# Recognition of a Sphingobacteriaceae response regulator by a minibinder

A phenylalanine projects from a helix of this Sphingobacteriaceae response regulator, flanked by a tyrosine and isoleucines and bordered by acidic side chains. The starting 66-residue minibinder covered this patch with its second helix and two strands, the first of which formed backbone hydrogen bonds with a neighbouring stretch of the target.

Target sequence: MAKRILILDDDKDILYFCSIISEELGLEVETSNTTEDIVSQVQAKSPDIILLDNWMPGPGGLKSIALLKGDVRFKHIPIIFFSANNDFDKIAQNSQADVYLKKPFDVTELEQVILKQLNL

Starting binder: RLRFEKDGDRAVFRVELKSGRTFVFIFAAADGLEEVEADLEELEANDDPEVRRHARLIRKFFERLQ

Computed backbone of the complex, before any changes:
């Protein structure tokens, strides 16, 4: 039974390349370019893991993590937080994400994080 | 090692081989695959299966945008 990843990023090249990486790992892929109605998106798409960019339309990455972790239905879903800024440690301290990755990213590192969070 | 980076509107792939050789693939809307085809074919024929796998990821990205 294939696991599902939801990738949220407003950069279409990131969405597509991360989709390719995830498909090669055997995952079903859902993408979104906005954090608007994030709880509804997660309910509709039923992901097993979420890859989330910090800077997007809608409430943004940090608020989206808080909303999902505050919802008893979805607080168990691993969230990989994806960020390009030099204040990465400060952002990590202010978020409830399970894993933090920097952009630019190493492909093998992303693959390993995804597999670890899914226990694969 | 394969790294992915956005430089403005350009997608940049950097491949570093164990030998220290590096390949850089830059995608922009006007760039065609033929300028990078020989390099990509070389990586796809590399003795290291991980290098071949990474090259396939890059090729899929370029082919999607054709």
């Amino acid at each position: 039974m294939a696991k599902r990843i939801l990738i949220l990023d407003d950069d279409k090249d990131i969405l597509y390349f991360c989709s390719i990486i995830s498909e090669e790992l055997g995952l079903e892929v859902e993408t979104s370019n906005t954090t608007e109605d994030i709880v509804s998106q997660v309910q509709a798409k039923s992901p097993d893991i979420i890859l989330l960019d910090n800077w997007m339309p809608g409430p943004g990455g940090l608020k989206s993590i808080a909303l999902l972790k505050g919802d008893v239905r979805f607080k168990h879903i691993p969230i990989i937080f994806f960020s390009a800024n030099n204040d990465f440690d400060k952002i990590a301290q202010n978020s409830q994400a399970d894993v933090y990755l920097k952009k630019p990213f190493d492909v093998t590192e992303l693959e390993q994080v995804i597999l670890k969070q899914l226990n694969l | 090692r394969l790294r992915f980076e956005k430089d403005g509107d350009r997608a940049v792939f950097r491949v570093e081989l164990k030998s220290g050789r590096t390949f850089v693939f830059i995608f922009a809307a006007a760039d065609g695959l033929e300028e990078v085809e020989a390099d990509l074919e070389e990586l796809e024929a590399n003795d290291d299966p991980e290098v071949r796998r990474h090259a396939r990821l890059i090729r899929k990205f370029f082919e999607r945008l054709q």

All structures and outcomes here were computed, with each verdict resting on a predicted interface and none on an experiment. A script chose the mutations, and each round was compared with the reference, the best design so far. Mutated residues always belong to the binder, and the partners they touch to the target.

## Round 1: Arg1Gly and Lys6Ala

On the first strand, Arg1 formed a salt bridge with target Asp106, while Lys6 paired with Asp11 and Asp13 and touched Ile14. The double mutant came out far ahead in the prediction and became the reference. The salt bridges vanished, but Ala6 kept Ile14, binder Gly8 gained a backbone hydrogen bond to Asp11, and binder Ala11 met Asp13. A closer approach may have helped, though neither mutation was tested alone.

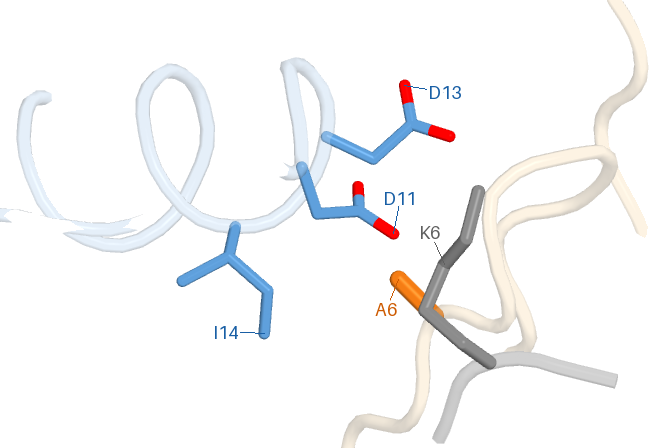
Lys6Ala, with the old side chain gray, the new one orange, and target Asp11, Asp13 and Ile14 blue. Dashes in these pictures mark polar contacts in a single prediction; the description keeps to bonds found in a majority of the models.

## Round 2: Ala6Lys and Phe13Trp

Ala6 touched target Ile14, and Phe13, on the second strand, rested against target Phe17. Predicted affinity was essentially unchanged, and the reference stood. Trp13 kept the aromatic contact. Lys6 recovered both salt bridges while binder Gly8 lost its hydrogen bond, possibly an even trade.

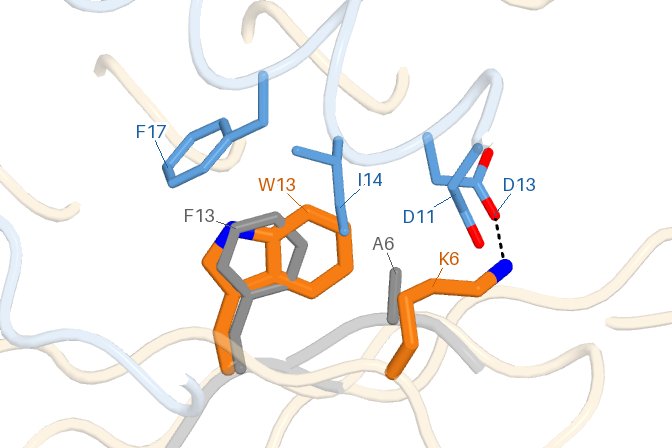
Ala6Lys and Phe13Trp beside target Asp11, Asp13, Ile14 and Phe17.

## Round 3: Ala6Lys and Arg64Trp

Ala6 lay against Ile14, while Arg64, on the second helix, touched target Tyr16 and Ile20 and paired with Glu23. The mutations were computed to be about neutral and were not kept. Lys6 made the same trade as before. Trp64 shifted to Lys12, Asp13 and Tyr16, where its broad ring may have offset the lost charge pair.

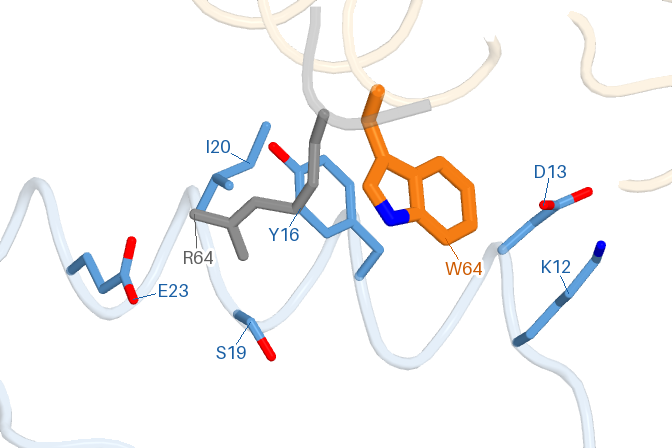
Arg64Trp with target Lys12, Asp13, Tyr16, Ile20 and Glu23.

## Round 4: Leu2Phe and Glu5Asn

In the first strand, Leu2 met target Val107 through both backbone and side chain, and Glu5 touched Pro104. This pair was expected to reduce affinity sharply. Those contacts survived, and Phe2 even reached Phe17, so the contacts leave the loss unexplained.

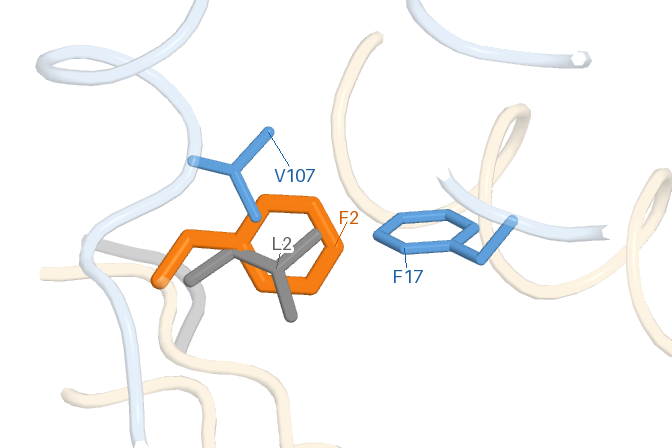
Leu2Phe near target Phe17 and Val107.

## Round 5: Ala6Arg and Ala11Ser

Ala6 contacted target Ile14, and Ala11, on the second strand, contacted Asp13. The variant came out level in the prediction, leaving the reference in place. Ser11 hydrogen-bonded to Asp13, and Arg6 bridged to Asp11 and Asp13. As with lysine, losing the binder's Gly8 hydrogen bond may have cancelled the gain.

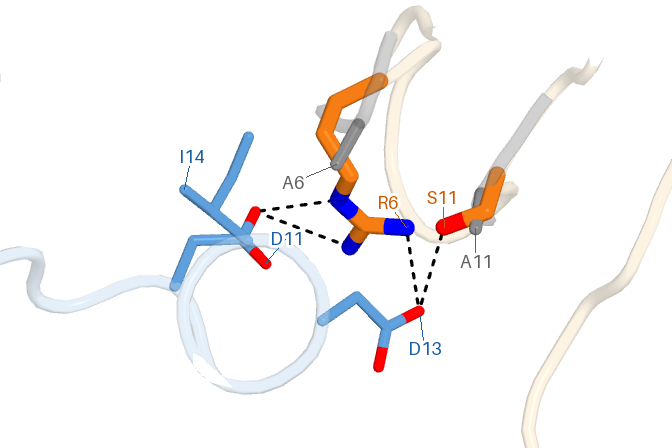
Ala6Arg and Ala11Ser with target Asp11, Asp13 and Ile14.

## Round 6: Gly8Thr and Phe61Val

Loop residue Gly8 bonded to target Asp11, and helical Phe61 spanned Asp13, Tyr16, Phe17 and Ile20. The change was computed to be strongly unfavorable. Thr8 made no lasting contact, and Val61 lost Asp13 despite adding a backbone hydrogen bond to Tyr16. The loop may need glycine's flexibility, the helix a large ring, or both.

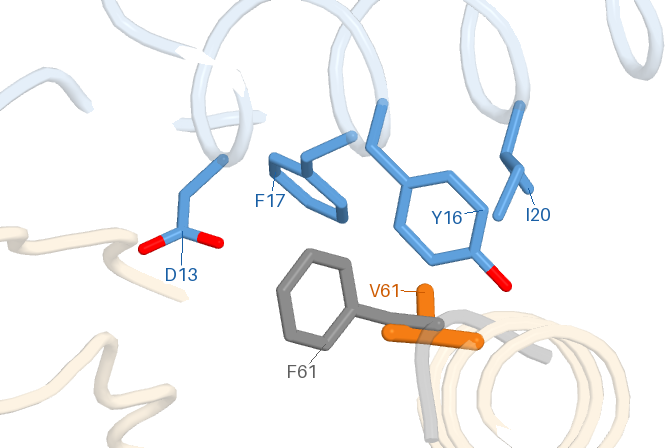
Phe61Val facing target Asp13, Tyr16, Phe17 and Ile20.

## Round 7: Phe4Leu and Arg10Met

Phe4, on the first strand, sat among target Asp13, Ile14, Phe17 and Phe105, while loop residue Arg10 grazed Asp13. The design fell far behind in the prediction. Leu4 retained Phe17 and its backbone bond to Phe105 but lost Asp13 and Ile14, and Met10 remained peripheral. Leucine's shape or the removal of a positive charge near Asp13 could be responsible.

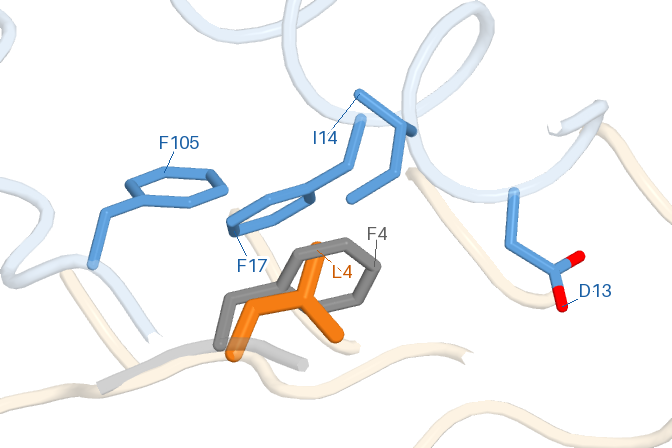
Phe4Leu among target Asp13, Ile14, Phe17 and Phe105.

## Round 8: Phe4Trp and Ala6His

Phe4 and Ala6, which shared target Ile14, were both enlarged. A large reduction in affinity was predicted. Trp4 kept the phenylalanine's partners and His6 hydrogen-bonded to Asp11, but binder Arg3 and Gly8 lost their bonds to Pro104 and Asp11. The added bulk may have displaced the strand.

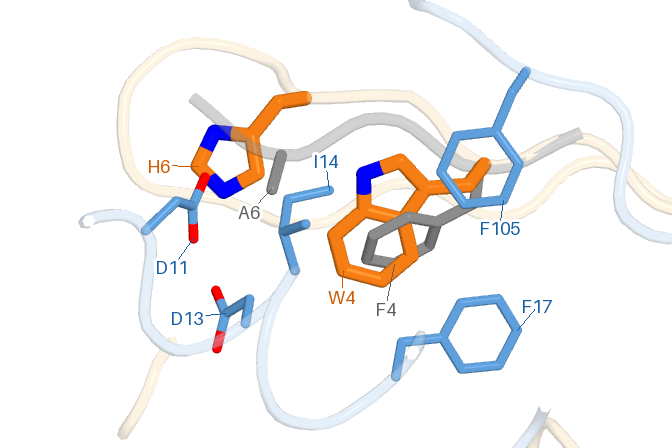
Phe4Trp and Ala6His against target Asp11, Asp13, Ile14, Phe17 and Phe105.

## Round 9: Phe4Val and Asp7Ser

Phe4 reached from the target's helix to its Phe105, whereas loop residue Asp7 only brushed Asp11. Computed affinity hardly moved, and the reference was retained. Val4 lost the same partners as leucine had, but binder Leu2 reached Phe17, and binder Arg10 and Ala11 bonded to Asp13. These adjustments, or one fewer negative charge near an acidic surface, may have compensated.

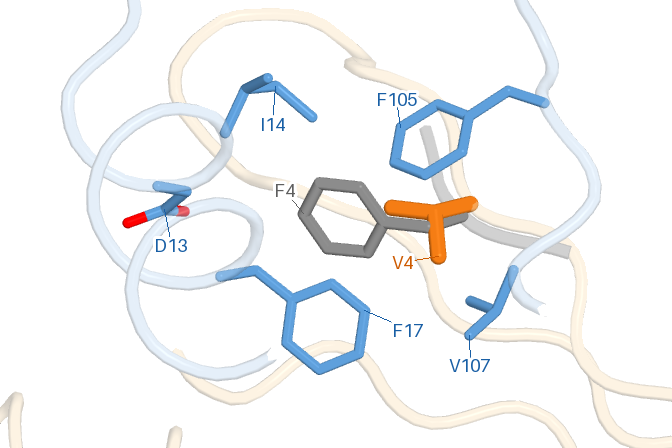
Phe4Val with target Asp13, Ile14, Phe17, Phe105 and Val107.

## Round 10: Ala11Ile and Phe13Tyr

On the second strand, Ala11 touched target Asp13 and Phe13 touched Phe17. Together the mutations were computed to be highly unfavorable. The binder could not be placed reliably, so crowding by isoleucine or burial of the tyrosine hydroxyl remains conjecture.

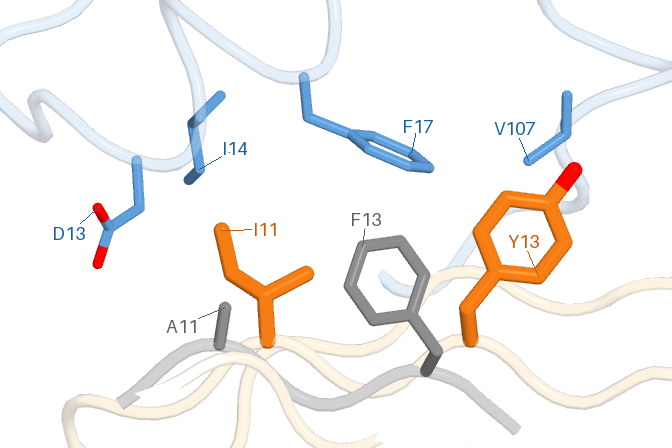
Ala11Ile and Phe13Tyr near target Asp13, Ile14, Phe17 and Val107.

## Round 11: Ala6Ser and Phe13Lys

Ala6 and Phe13 made nonpolar contacts with target Ile14 and Phe17, respectively. Their replacement was expected to reduce affinity greatly. No dependable binding geometry emerged, although a charge beside Phe17 would plausibly be costly to strip of water.

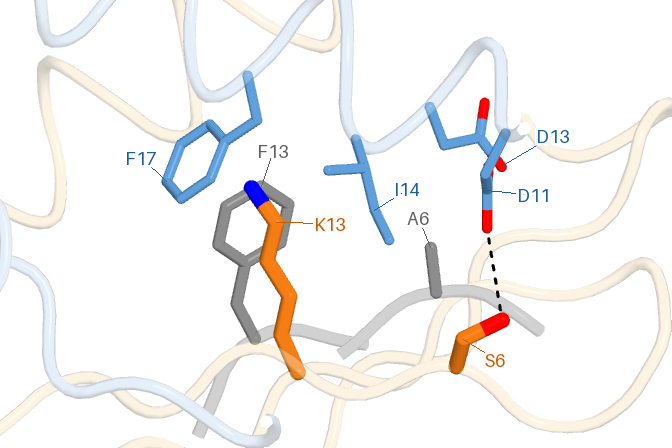
Ala6Ser and Phe13Lys with target Asp11, Asp13, Ile14 and Phe17.

## Round 12: Glu5Ile and Leu65Gln

Glu5 leaned on target Pro104, and Leu65, near the end of the second helix, on Tyr16. The prediction put this variant far behind. Both new residues kept those partners, while binder Gly8 lost its hydrogen bond. Neutral variants had lost that bond too, so the cause is unclear.

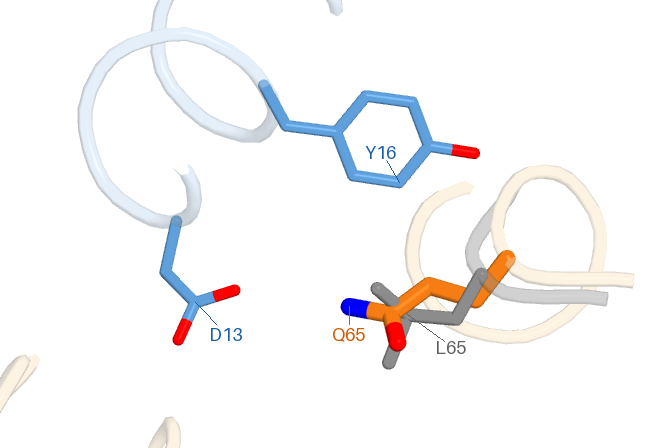
Leu65Gln beside target Asp13 and Tyr16.

## Round 13: Arg3Met and Ala30Gly

Arg3, on the first strand, hydrogen-bonded to the backbone of target Pro104, while loop residue Ala30 had no regular partner. The pair was expected to enhance affinity and was carried forward. Met3 lay along Pro104, Phe105 and Asp106, and Gly30 stayed out of contact. Broader packing is the likelier explanation, though an indirect effect of glycine cannot be excluded.

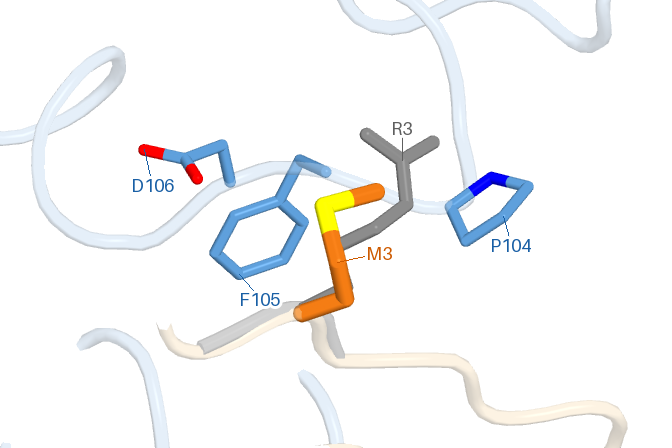
Arg3Met alongside target Pro104, Phe105 and Asp106.

## Round 14: Phe4Gln and Leu57Thr

Phe4 and the helical Leu57 both touched target Phe17, with Leu57 also reaching Glu24. The computed result was very unfavorable. The model found no trustworthy arrangement, perhaps because two polar substitutions removed too much of the hydrophobic cover around Phe17.

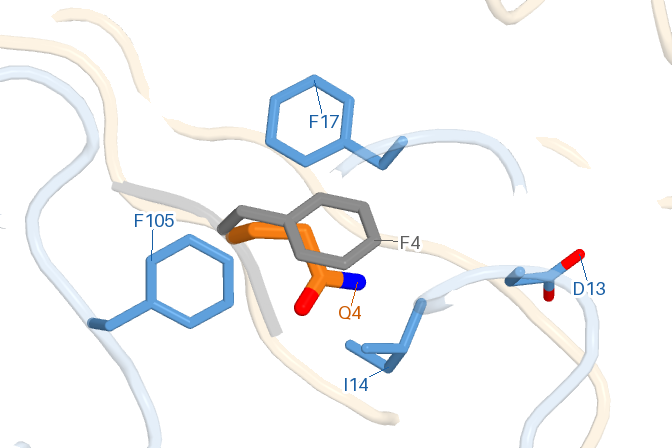
Phe4Gln with target Asp13, Ile14, Phe17 and Phe105.

## Round 15: Met3Arg and Leu57Gln

Met3 lined the target loop from Pro104 to Asp106, and Leu57 contacted Phe17 and Glu24. This design came out behind in the prediction. Arg3 merely skimmed the loop, while Gln57 kept its neighbours and hydrogen-bonded to Glu24 and Glu111. The new bonds apparently did not repay the lost packing or the polarity introduced beside Phe17.

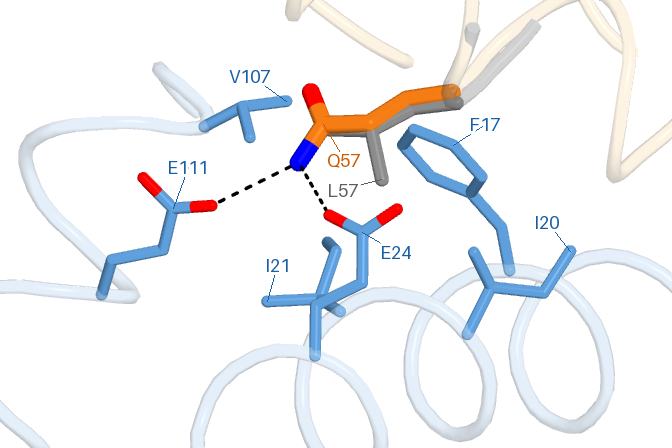
Leu57Gln amid target Phe17, Ile20, Glu24 and Glu111.

## Round 16: Phe61Trp and Leu65Ala

Phe61 covered target Asp13, Tyr16 and Phe17, and Leu65, one turn along, touched Tyr16. The combination was computed to be favorable and became the reference. Both positions kept their partners, and Trp61 added a hydrogen bond to the Asp13 backbone. The indole offers a donor that phenylalanine lacks, and the smaller Ala65 may have made room for it.

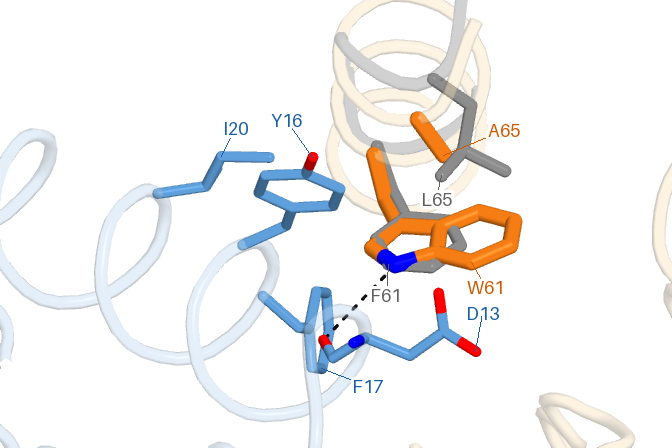
Phe61Trp and Leu65Ala over target Asp13, Tyr16, Phe17 and Ile20.

## Round 17: Leu2Met and Arg64Ser

Leu2 engaged target Val107, while Arg64 lay across Tyr16 and Ile20 and paired with Glu23. The mutations were expected to reduce affinity. Met2 preserved the leucine's contacts, but Ser64 reached only Tyr16, which points tentatively to the shortened helical side chain.

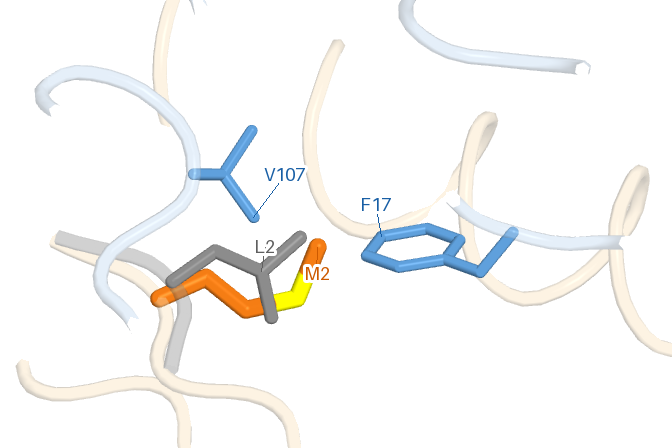
Leu2Met next to target Phe17 and Val107.

## Round 18: Gly8Asn and Arg64Met

Gly8 supplied the backbone bond to target Asp11, and Arg64 the salt bridge to Glu23. In the prediction, the variant finished behind the reference. Asn8 scarcely reached Asp11, and Met64 held only Tyr16 and Ile20. Giving up both polar links probably contributed, despite a new salt bridge from binder Arg53 to Glu24.

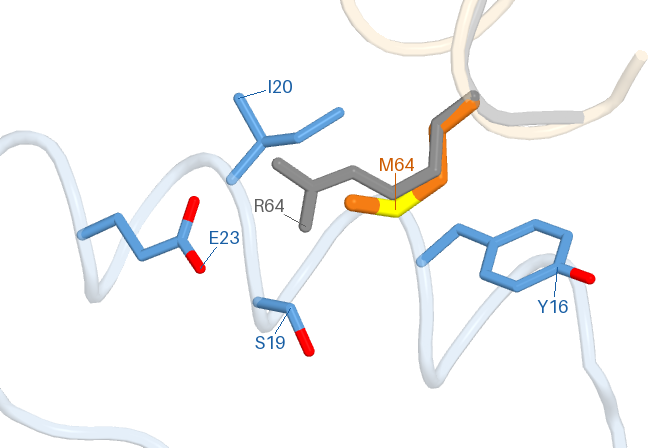
Arg64Met with target Tyr16, Ser19, Ile20 and Glu23.

## Round 19: Leu2Val and Arg10Met

Leu2 adjoined target Val107, and Arg10 lay at the fringe of Asp13. The pair was computed to be unfavorable. Contacts were essentially unchanged and offer no explanation, although Arg10Met had also accompanied the loss in round 7.

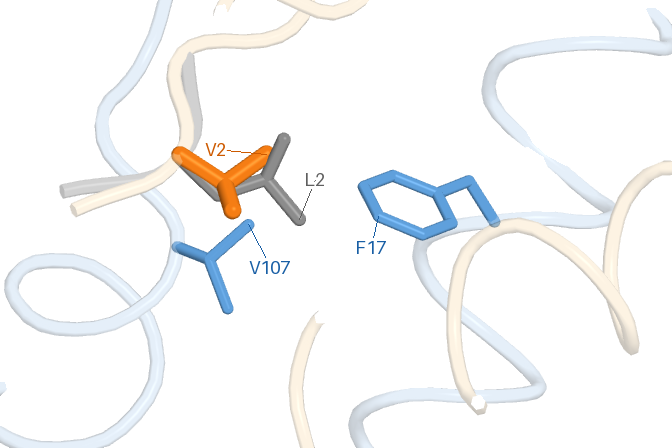
Leu2Val beside target Phe17 and Val107.

## The resulting design

The best design came from round 16 and carried Arg1Gly, Arg3Met, Lys6Ala, Ala30Gly, Phe61Trp and Leu65Ala. It came out far ahead of the start, with a confidently predicted interface.

Final binder: GLMFEADGDRAVFRVELKSGRTFVFIFAAGDGLEEVEADLEELEANDDPEVRRHARLIRKWFERAQ

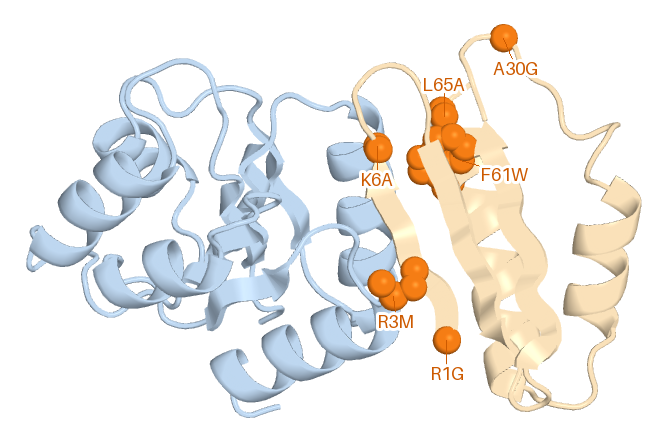
The final complex, with the target pale blue, the binder pale orange and side chains that differ from the start as orange spheres.

## What the target wants from a binder

The predictions favor a binder strand whose residues 2 and 4 pair with the backbone of target Val107 and Phe105, with leucine at 2 and methionine at 3. They also favor hydrophobic cover for target Phe17 from binder Phe4, Phe13, Leu57 and Trp61, the last adding a hydrogen bond. Valine at 4 and tryptophan at 13 were each tolerated in one combination.

Near target Asp11 and Asp13, small binder residues sufficed: Ala6, Gly8 and Ala11. Restoring salt bridges from position 6 brought no net predicted gain. Along the binder's helix, the favored design kept basic residues at 53, 56, 60 and 64, facing target Glu111, Glu24 and Glu23.

Because mutations came in pairs, individual preferences remain inferences. The predictions nevertheless argue against polar replacements around target Phe17, substituting binder Gly8, shrinking position 61, or enlarging positions 4 and 6 together.